User: The target is bacterial holo-[acyl-carrier-protein] synthase: MVGIDIVDISRIGDVVKKYGDKFLSRVFTQQELEYAGKKRRMYESLAGRFAAKEAFIKAYGKRVGWREIEIIQRGGKPSIQCRGRLYEDVSISHERAYAVAVVMIGKGE

The starting binder is a nanobody: EVQLVESGGGLVQTGDSLRLSCAASGSISSSAAYAWFRQAPGKQRELVARVIGEKYTFYADFAKVRFTISRDTAKQTVYLQMSSLRPEDTAVYYCAVEEGAYDYWGQGTQVTVSS

Computed backbone of the complex, before any changes:
């Protein structure tokens, strides 16, 4: 199962301006917000995480909440924690105005 | 083109307060993220504080109690109020603005805290 998603980084800033804490707290875990908040470019980091969550949802094929999907950075590489499982086939890239993520989920996972 | 100019740095003594300002020239979206970073000699540049949206703020652990970030969106200006300064706060302080694909940085302002 393969999921892909692309996110316009400027849209993250616009949504934060319009909805503020409602958007941030509904979509991201506290750990994700703390990690992104320390990055050189926070909106870029959030856009990558949002794309990864969307890509995971597409690949997962089951109902799941935004905050049940947590992007974890280990050794400079992203992974996804969801419902007690770790998914390591995750890639996030950024180019200018966009973030893109790909997630692969082997079956039975 | 956006340019950022920091001001308010200088030499102070341990326990003093200092207020840094950063003004942007050029047009910046009100949705932009504003931040302060610092870099001490021989160390990596690190976040001090960030403000996004109306009032959503993030602080490094060393800054949570002693520093306050604020912004004036109409003036395109961000501030860092630093209190109870310590020698380990000695660094060049940089203003940064993130707007979509763009990442703007100031030239930095030196803060030196003597014992």

Where do they meet?

Expert: The nanobody covers several target helices and the loop from Lys39 to Arg41. Its CDR1 lies by target Lys17, CDR2 covers a largely nonpolar patch including Val16, Leu33 and Met42, and CDR3 meets Arg40 through Glu44. Numbering is sequential along each chain, with no antibody scheme. All structures and binding effects here are computed rather than measured.

User: What does G100A do to the nanobody?

Expert: Predicted binding is weaker. In CDR3, Gly100 makes a backbone hydrogen bond to target Arg41. Ala100 rests against target Ser10 instead, and binder Glu98 loses its salt bridge to Arg41. The added methyl may shift the loop in this setting. The starting design remains the incumbent, the best so far.

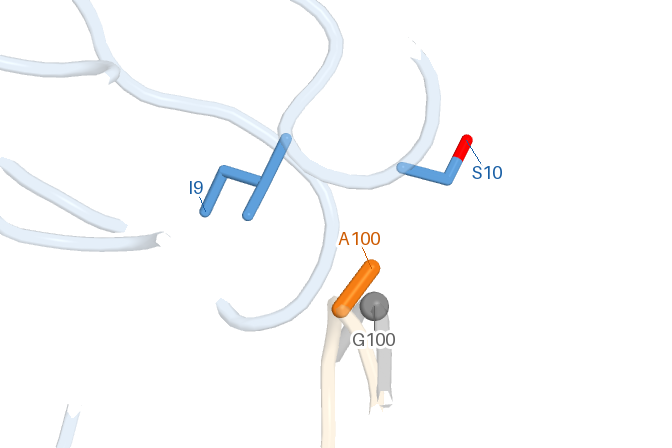
G100A beside target Ile9 and Ser10, with the old side chain gray, the new one orange and target residues blue. Here and below, any dashes link polar atoms that lie close in one sampled model; the text goes by what most predictions agree on, which may be fewer bonds.

User: What about E98D+G100A?

Expert: This mutant's predicted binding is much weaker, so the incumbent stays. Binder Glu98 hydrogen-bonds to the backbone of target Met42, Tyr43 and Glu44. The shorter Asp98 misses Glu44 and lacks the Arg41 salt bridge. Ala100 touches target Ile9, Ser10 and Tyr43 and keeps the backbone bond to Arg41. Since G100A alone costs less, shortening the acid appears to add to the penalty here.

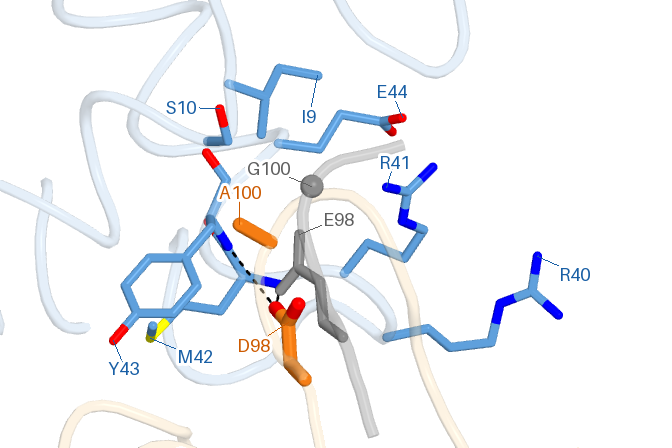
E98D+G100A with target Ile9, Ser10 and Arg40 through Glu44.

User: And I52L+F58V+E98D?

Expert: Predicted binding is stronger, and this mutant becomes the incumbent. In CDR2, Leu52 touches target Val16, Met42 and Tyr43 as isoleucine does, while Val58 keeps Gly37 but gives up Leu33 and Met42. Asp98 sheds the same contacts as before, and binder Glu99 gains a backbone hydrogen bond to target Ser10. These changes, mostly losses, do not explain the gain, and no single mutation can take the credit.

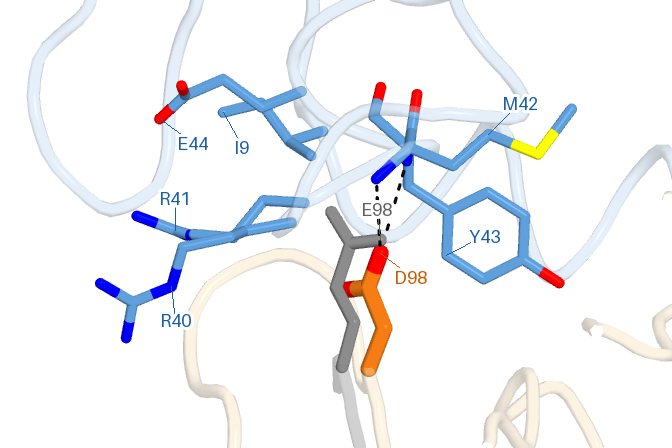
E98D with target Ile9 and Arg40 through Glu44.

User: How does G100A fare on this incumbent?

Expert: It makes predicted binding much weaker and is not kept. Ala100 lies against target Ile9, Ser10 and Tyr43, but glycine's backbone bond to Arg41 disappears, as does the bond from binder Glu99 to Ser10. Glycine allows backbone shapes that alanine disfavors, which may matter in this background.

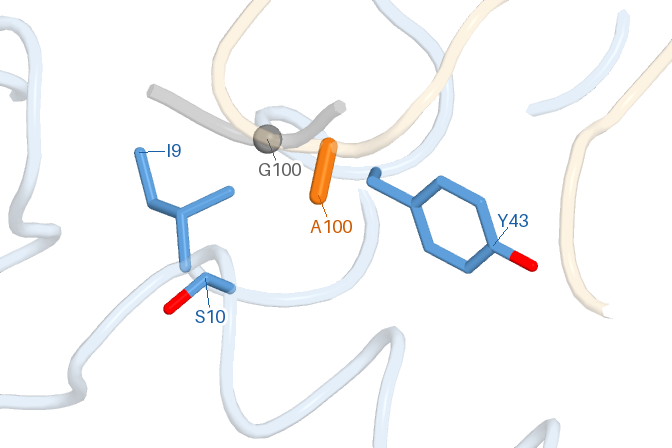
G100A with target Ile9, Ser10 and Tyr43.

User: What happens with G53L?

Expert: Predicted binding strengthens, and Leu53 is carried forward. Gly53, in CDR2, only grazes target Val16, whereas leucine settles against both Val16 and Gly20. A glycine on the target leaves room for a larger partner, so leucine plausibly fills an open nonpolar spot. CDR1 adjusts too: binder Ser30 lets go of target Lys17, and Ser31 gains a hydrogen bond to the backbone of target Gly13.

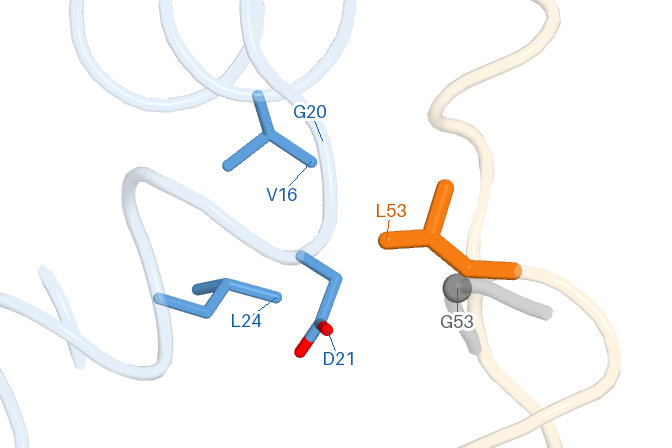
G53L with target Val16, Gly20, Asp21 and Leu24, the old binder laid onto the new pose.

User: And V58F+G100A?

Expert: The pair gives stronger predicted binding and joins the incumbent. Val58 touches target Gly37 and Lys38, while the restored phenylalanine spreads across Leu33, Glu34, Gly37 and Met42. Ala100 adds contact with target Ile9 and Tyr43 and retains the backbone bond to Arg41. The ring's wider coverage may outweigh a cost from alanine, or alanine may fit better now that Leu53 is present. This mutant cannot separate those readings.

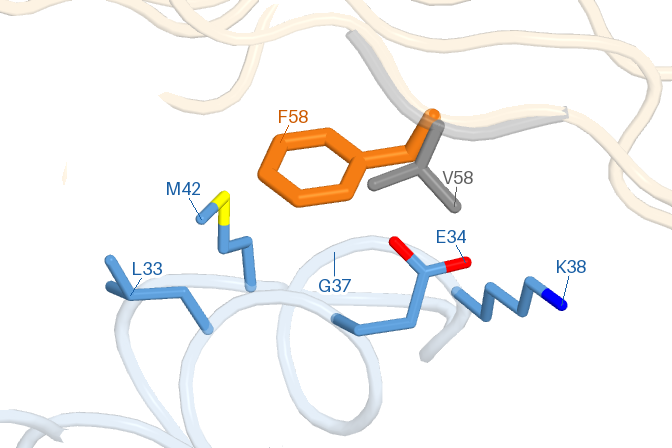
V58F with target Leu33, Glu34, Gly37, Lys38 and Met42.

User: What does S31N do?

Expert: Predicted binding is about the same, so Ser31 stays. Either CDR1 residue hydrogen-bonds to the backbone of target Gly13, touches Val16 and Lys17, and bonds to Tyr43 through its own backbone. Asparagine adds packing against Gly13 and Tyr43, apparently to little effect.

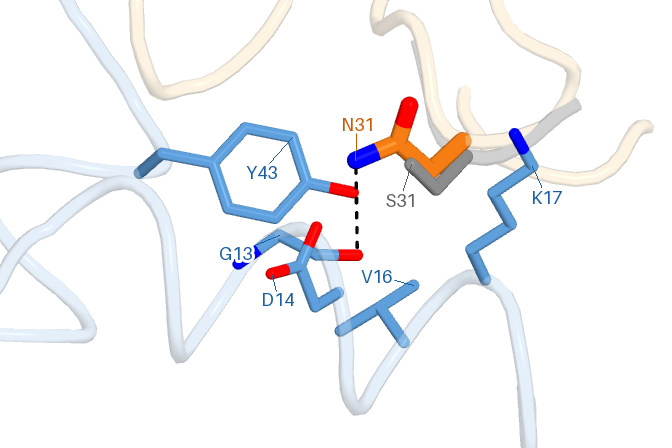
S31N with target Gly13, Asp14, Val16, Lys17 and Tyr43.

User: How about Y102N?

Expert: There is little change in predicted binding, and the incumbent keeps Tyr102. Tyrosine and asparagine alike only brush target Arg41, which suggests that this CDR3 side chain contributes little to the interface.

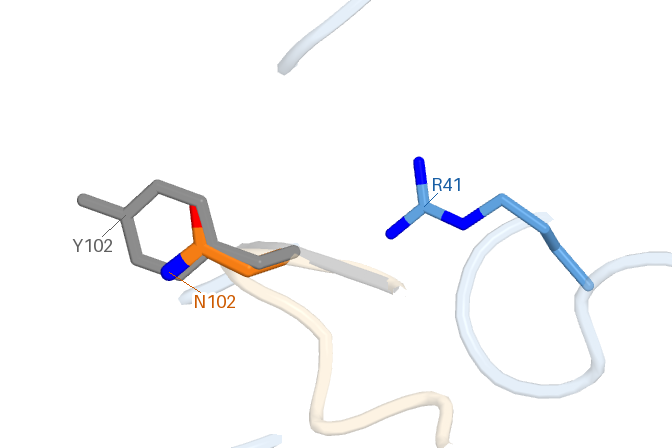
Y102N beside target Arg41.

User: And Y56N?

Expert: Predicted binding holds roughly level, and the mutation is not adopted. Tyr56, in CDR2, hydrogen-bonds to target Asp21 and lies against Asp21, Leu24 and Leu33. Asparagine keeps only the hydrogen bond, and binder Lys55 loses its salt bridge to Asp21. New contacts from binder Leu52 to target Tyr43 and from Leu53 to Asp21 may compensate, or the ring may simply be dispensable.

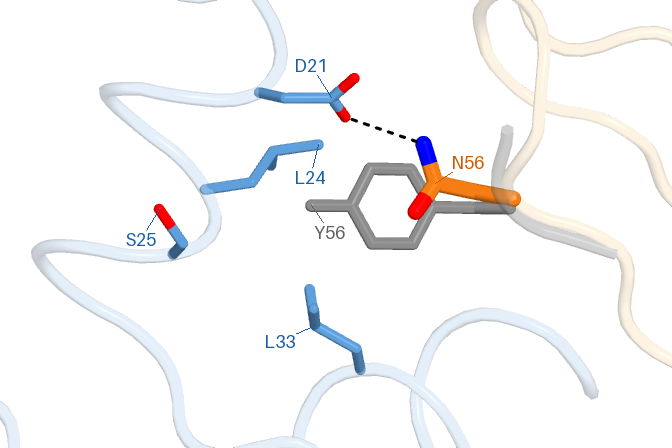
Y56N with target Asp21, Leu24, Ser25 and Leu33.

User: What comes of L52I+Y56H+A101L?

Expert: Predicted binding is much weaker, leaving the incumbent in place. Ile52 still touches target Met42. His56 keeps the Asp21 hydrogen bond but loses tyrosine's packing, much as the tolerated asparagine does. In CDR3, Ala101 scarcely reaches the target, whereas Leu101 contacts its Ser10 and Ala97 and makes a backbone bond to Arg41. Binder Asp98 also stops packing against target Tyr43. Bulk at 101 may disturb the loop, but the mutations are not tested separately.

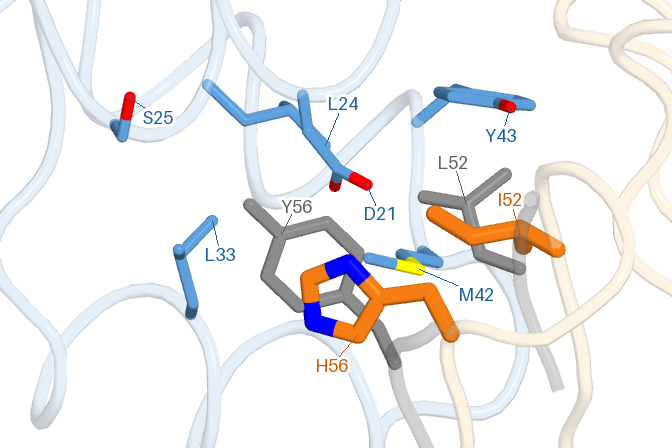
L52I+Y56H with target Asp21, Leu24, Leu33, Met42 and Tyr43.

User: And R50L+Y56W+Y102I?

Expert: This combination is predicted to bind much more weakly and is set aside. It has no reliable modelled pose, so its contacts are unknown. In the incumbent, Arg50 of CDR2 hydrogen-bonds to the backbone of target Gly37, Lys39 and Arg40, which a leucine side chain cannot do. That loss is a plausible cause, although a bulky tryptophan near target Asp21 or a branched isoleucine near Arg41 could contribute.

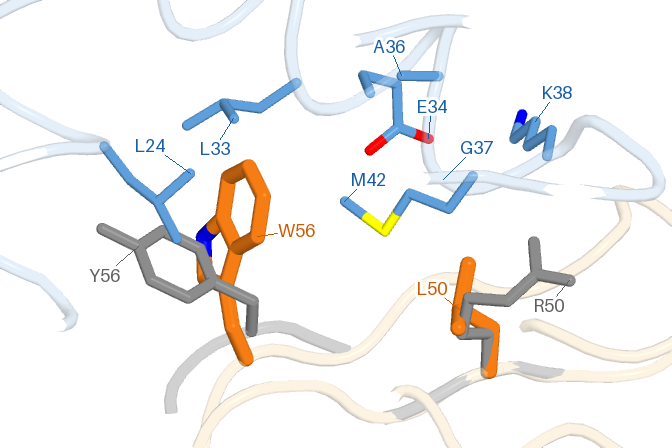
R50L+Y56W laid onto the earlier design's pose, with target Leu24, Leu33, Gly37, Lys38 and Met42.

User: What about A100S?

Expert: It leaves predicted binding essentially unchanged, and Ala100 stays. Serine reproduces alanine's contacts with target Ile9 and Tyr43 and its backbone bond to Arg41. The added hydroxyl finds no hydrogen-bond partner on the target.

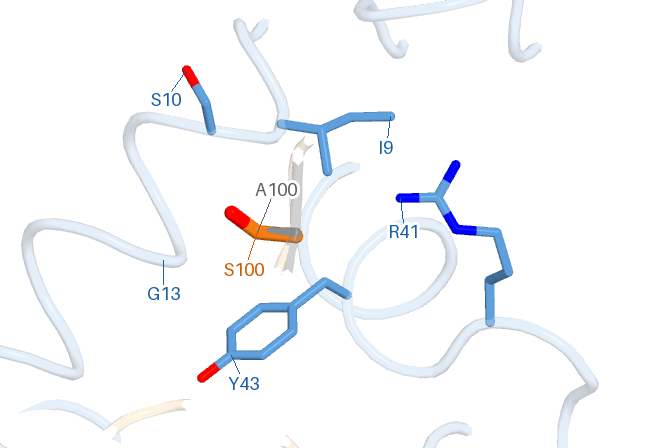
A100S with target Ile9, Ser10, Gly13, Arg41 and Tyr43.

User: How does S31W+D98W fare?

Expert: Predicted binding becomes much weaker, and neither mutation is kept. Trp31 lies against target Gly13, Lys17 and Tyr43 but lacks serine's hydrogen bond to Gly13. Trp98 contacts target Arg40 and Arg41 and bonds to the Arg40 backbone. It gives up the Arg41 salt bridge that Asp98 makes in the incumbent, along with the bonds to the Met42 and Tyr43 backbone. A carboxylate suits the exposed amide groups at the start of a helix, so losing it may be costly, though Trp31 could share the blame.

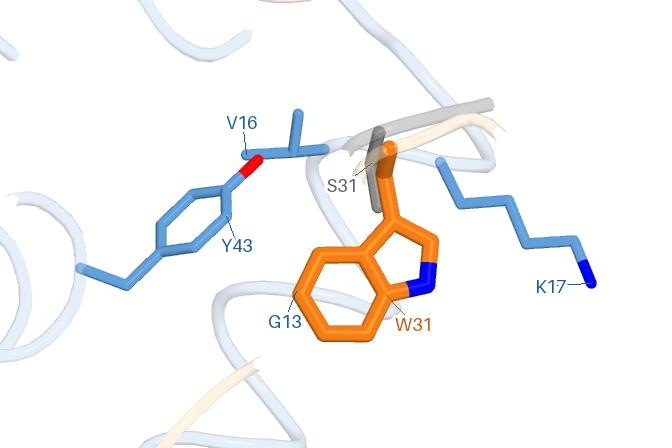
S31W with target Gly13, Val16, Lys17 and Tyr43.

User: And S29N+D103Y?

Expert: Predicted binding is comparable, so the incumbent stands. In CDR1, Asn29 turns serine's marginal contact with target Lys17 into a hydrogen bond. In CDR3, Tyr103 touches target Arg41 as aspartate does and adds a bond to the Arg40 backbone, while binder Ala100 loses its bond to Arg41. The changes may cancel, or the new bonds may offer little over bonds to water.

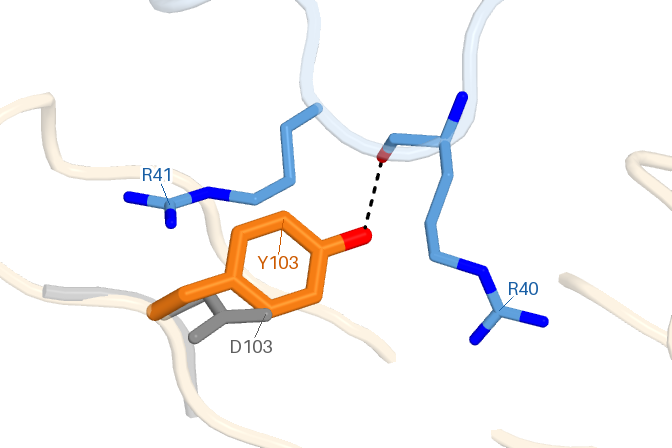
D103Y with target Arg40 and Arg41.

User: What does A100Y do?

Expert: Predicted binding hardly moves, and alanine is retained. Tyrosine keeps the contacts with target Ile9, Tyr43 and Arg41 and extends to Ser10 and Gly13, while binder Asp103 loses touch with Arg41. There seems to be room for a ring here, but no clear reward for it.

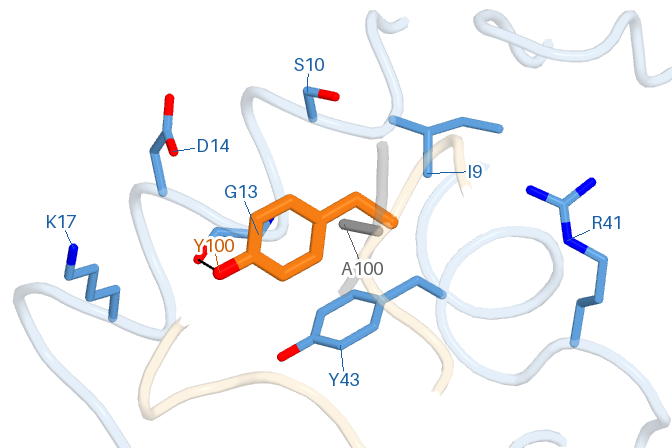
A100Y with target Ile9, Ser10, Gly13, Arg41 and Tyr43.

User: What about S31A+L53I+F58L?

Expert: Predicted binding is weaker, so the incumbent is unchanged. Ala31 lacks the hydroxyl that bonds to target Gly13. Ile53 keeps target Gly20 but trades Val16 for Asp21. Leu58 keeps target Glu34 and Gly37 and picks up Lys38, but loses Leu33 and Met42. Both CDR2 positions thus exchange nonpolar partners for charged ones, a plausible cost, although the individual effects remain unresolved.

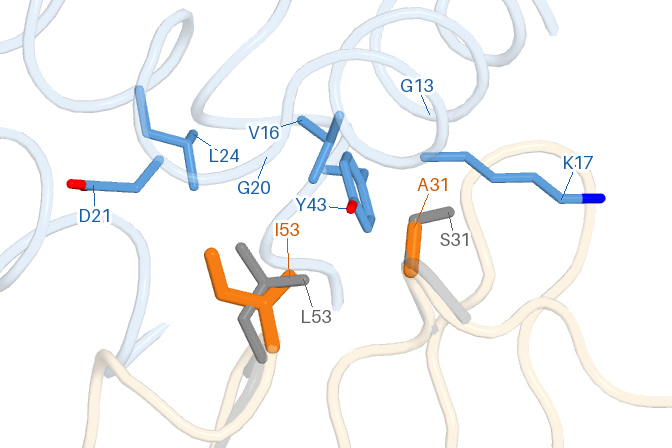
S31A+L53I with target Gly13, Val16, Lys17, Gly20, Asp21 and Tyr43.

User: Which design is best overall?

Expert: The incumbent carrying I52L+G53L+E98D+G100A, with Phe58 restored. Its predicted binding is much stronger than the starting design's, and its interface is modelled with confidence.

Its sequence is: EVQLVESGGGLVQTGDSLRLSCAASGSISSSAAYAWFRQAPGKQRELVARVLLEKYTFYADFAKVRFTISRDTAKQTVYLQMSSLRPEDTAVYYCAVDEAAYDYWGQGTQVTVSS

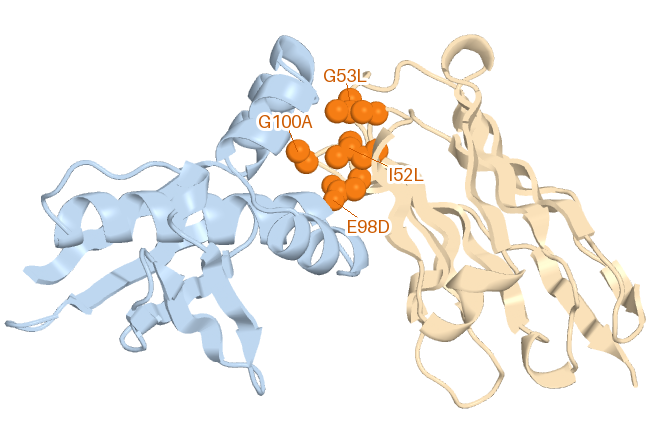
The whole final complex, with the target pale blue, the binder pale orange and side chains that differ from the start as orange spheres.

User: What does this target want from a binder?

Expert: The predictions favor polar anchors on the target's backbone with nonpolar packing beside them. The apparent anchors are binder Arg50, donating hydrogen bonds to target Gly37, Lys39 and Arg40, and an acid at 98, accepting them from Met42 and Tyr43 next to the positive Arg41. For packing, binder Leu53 against target Val16 and Gly20 has the clearest support. Binder Leu52 on Met42 and Phe58 across Leu33, Gly37 and Met42 are favored as parts of combinations. Framework Phe37 and Trp105 also contact target Arg40, while binder Leu47 and Asp61 meet target Lys38.

The predictions accept serine or asparagine at binder position 31 and tyrosine or asparagine at 56, all able to hydrogen-bond, and show some latitude at 29, 102 and 103. Position 100 depends on context: alanine alone weakens predicted binding in the earlier backgrounds, yet alanine, serine and tyrosine perform alike in the final one. The changes to avoid, on evidence from combined mutations, are replacing the charged anchors with hydrophobic residues, adding large side chains at 31 or 101, and giving up the nonpolar contacts at 53 and 58.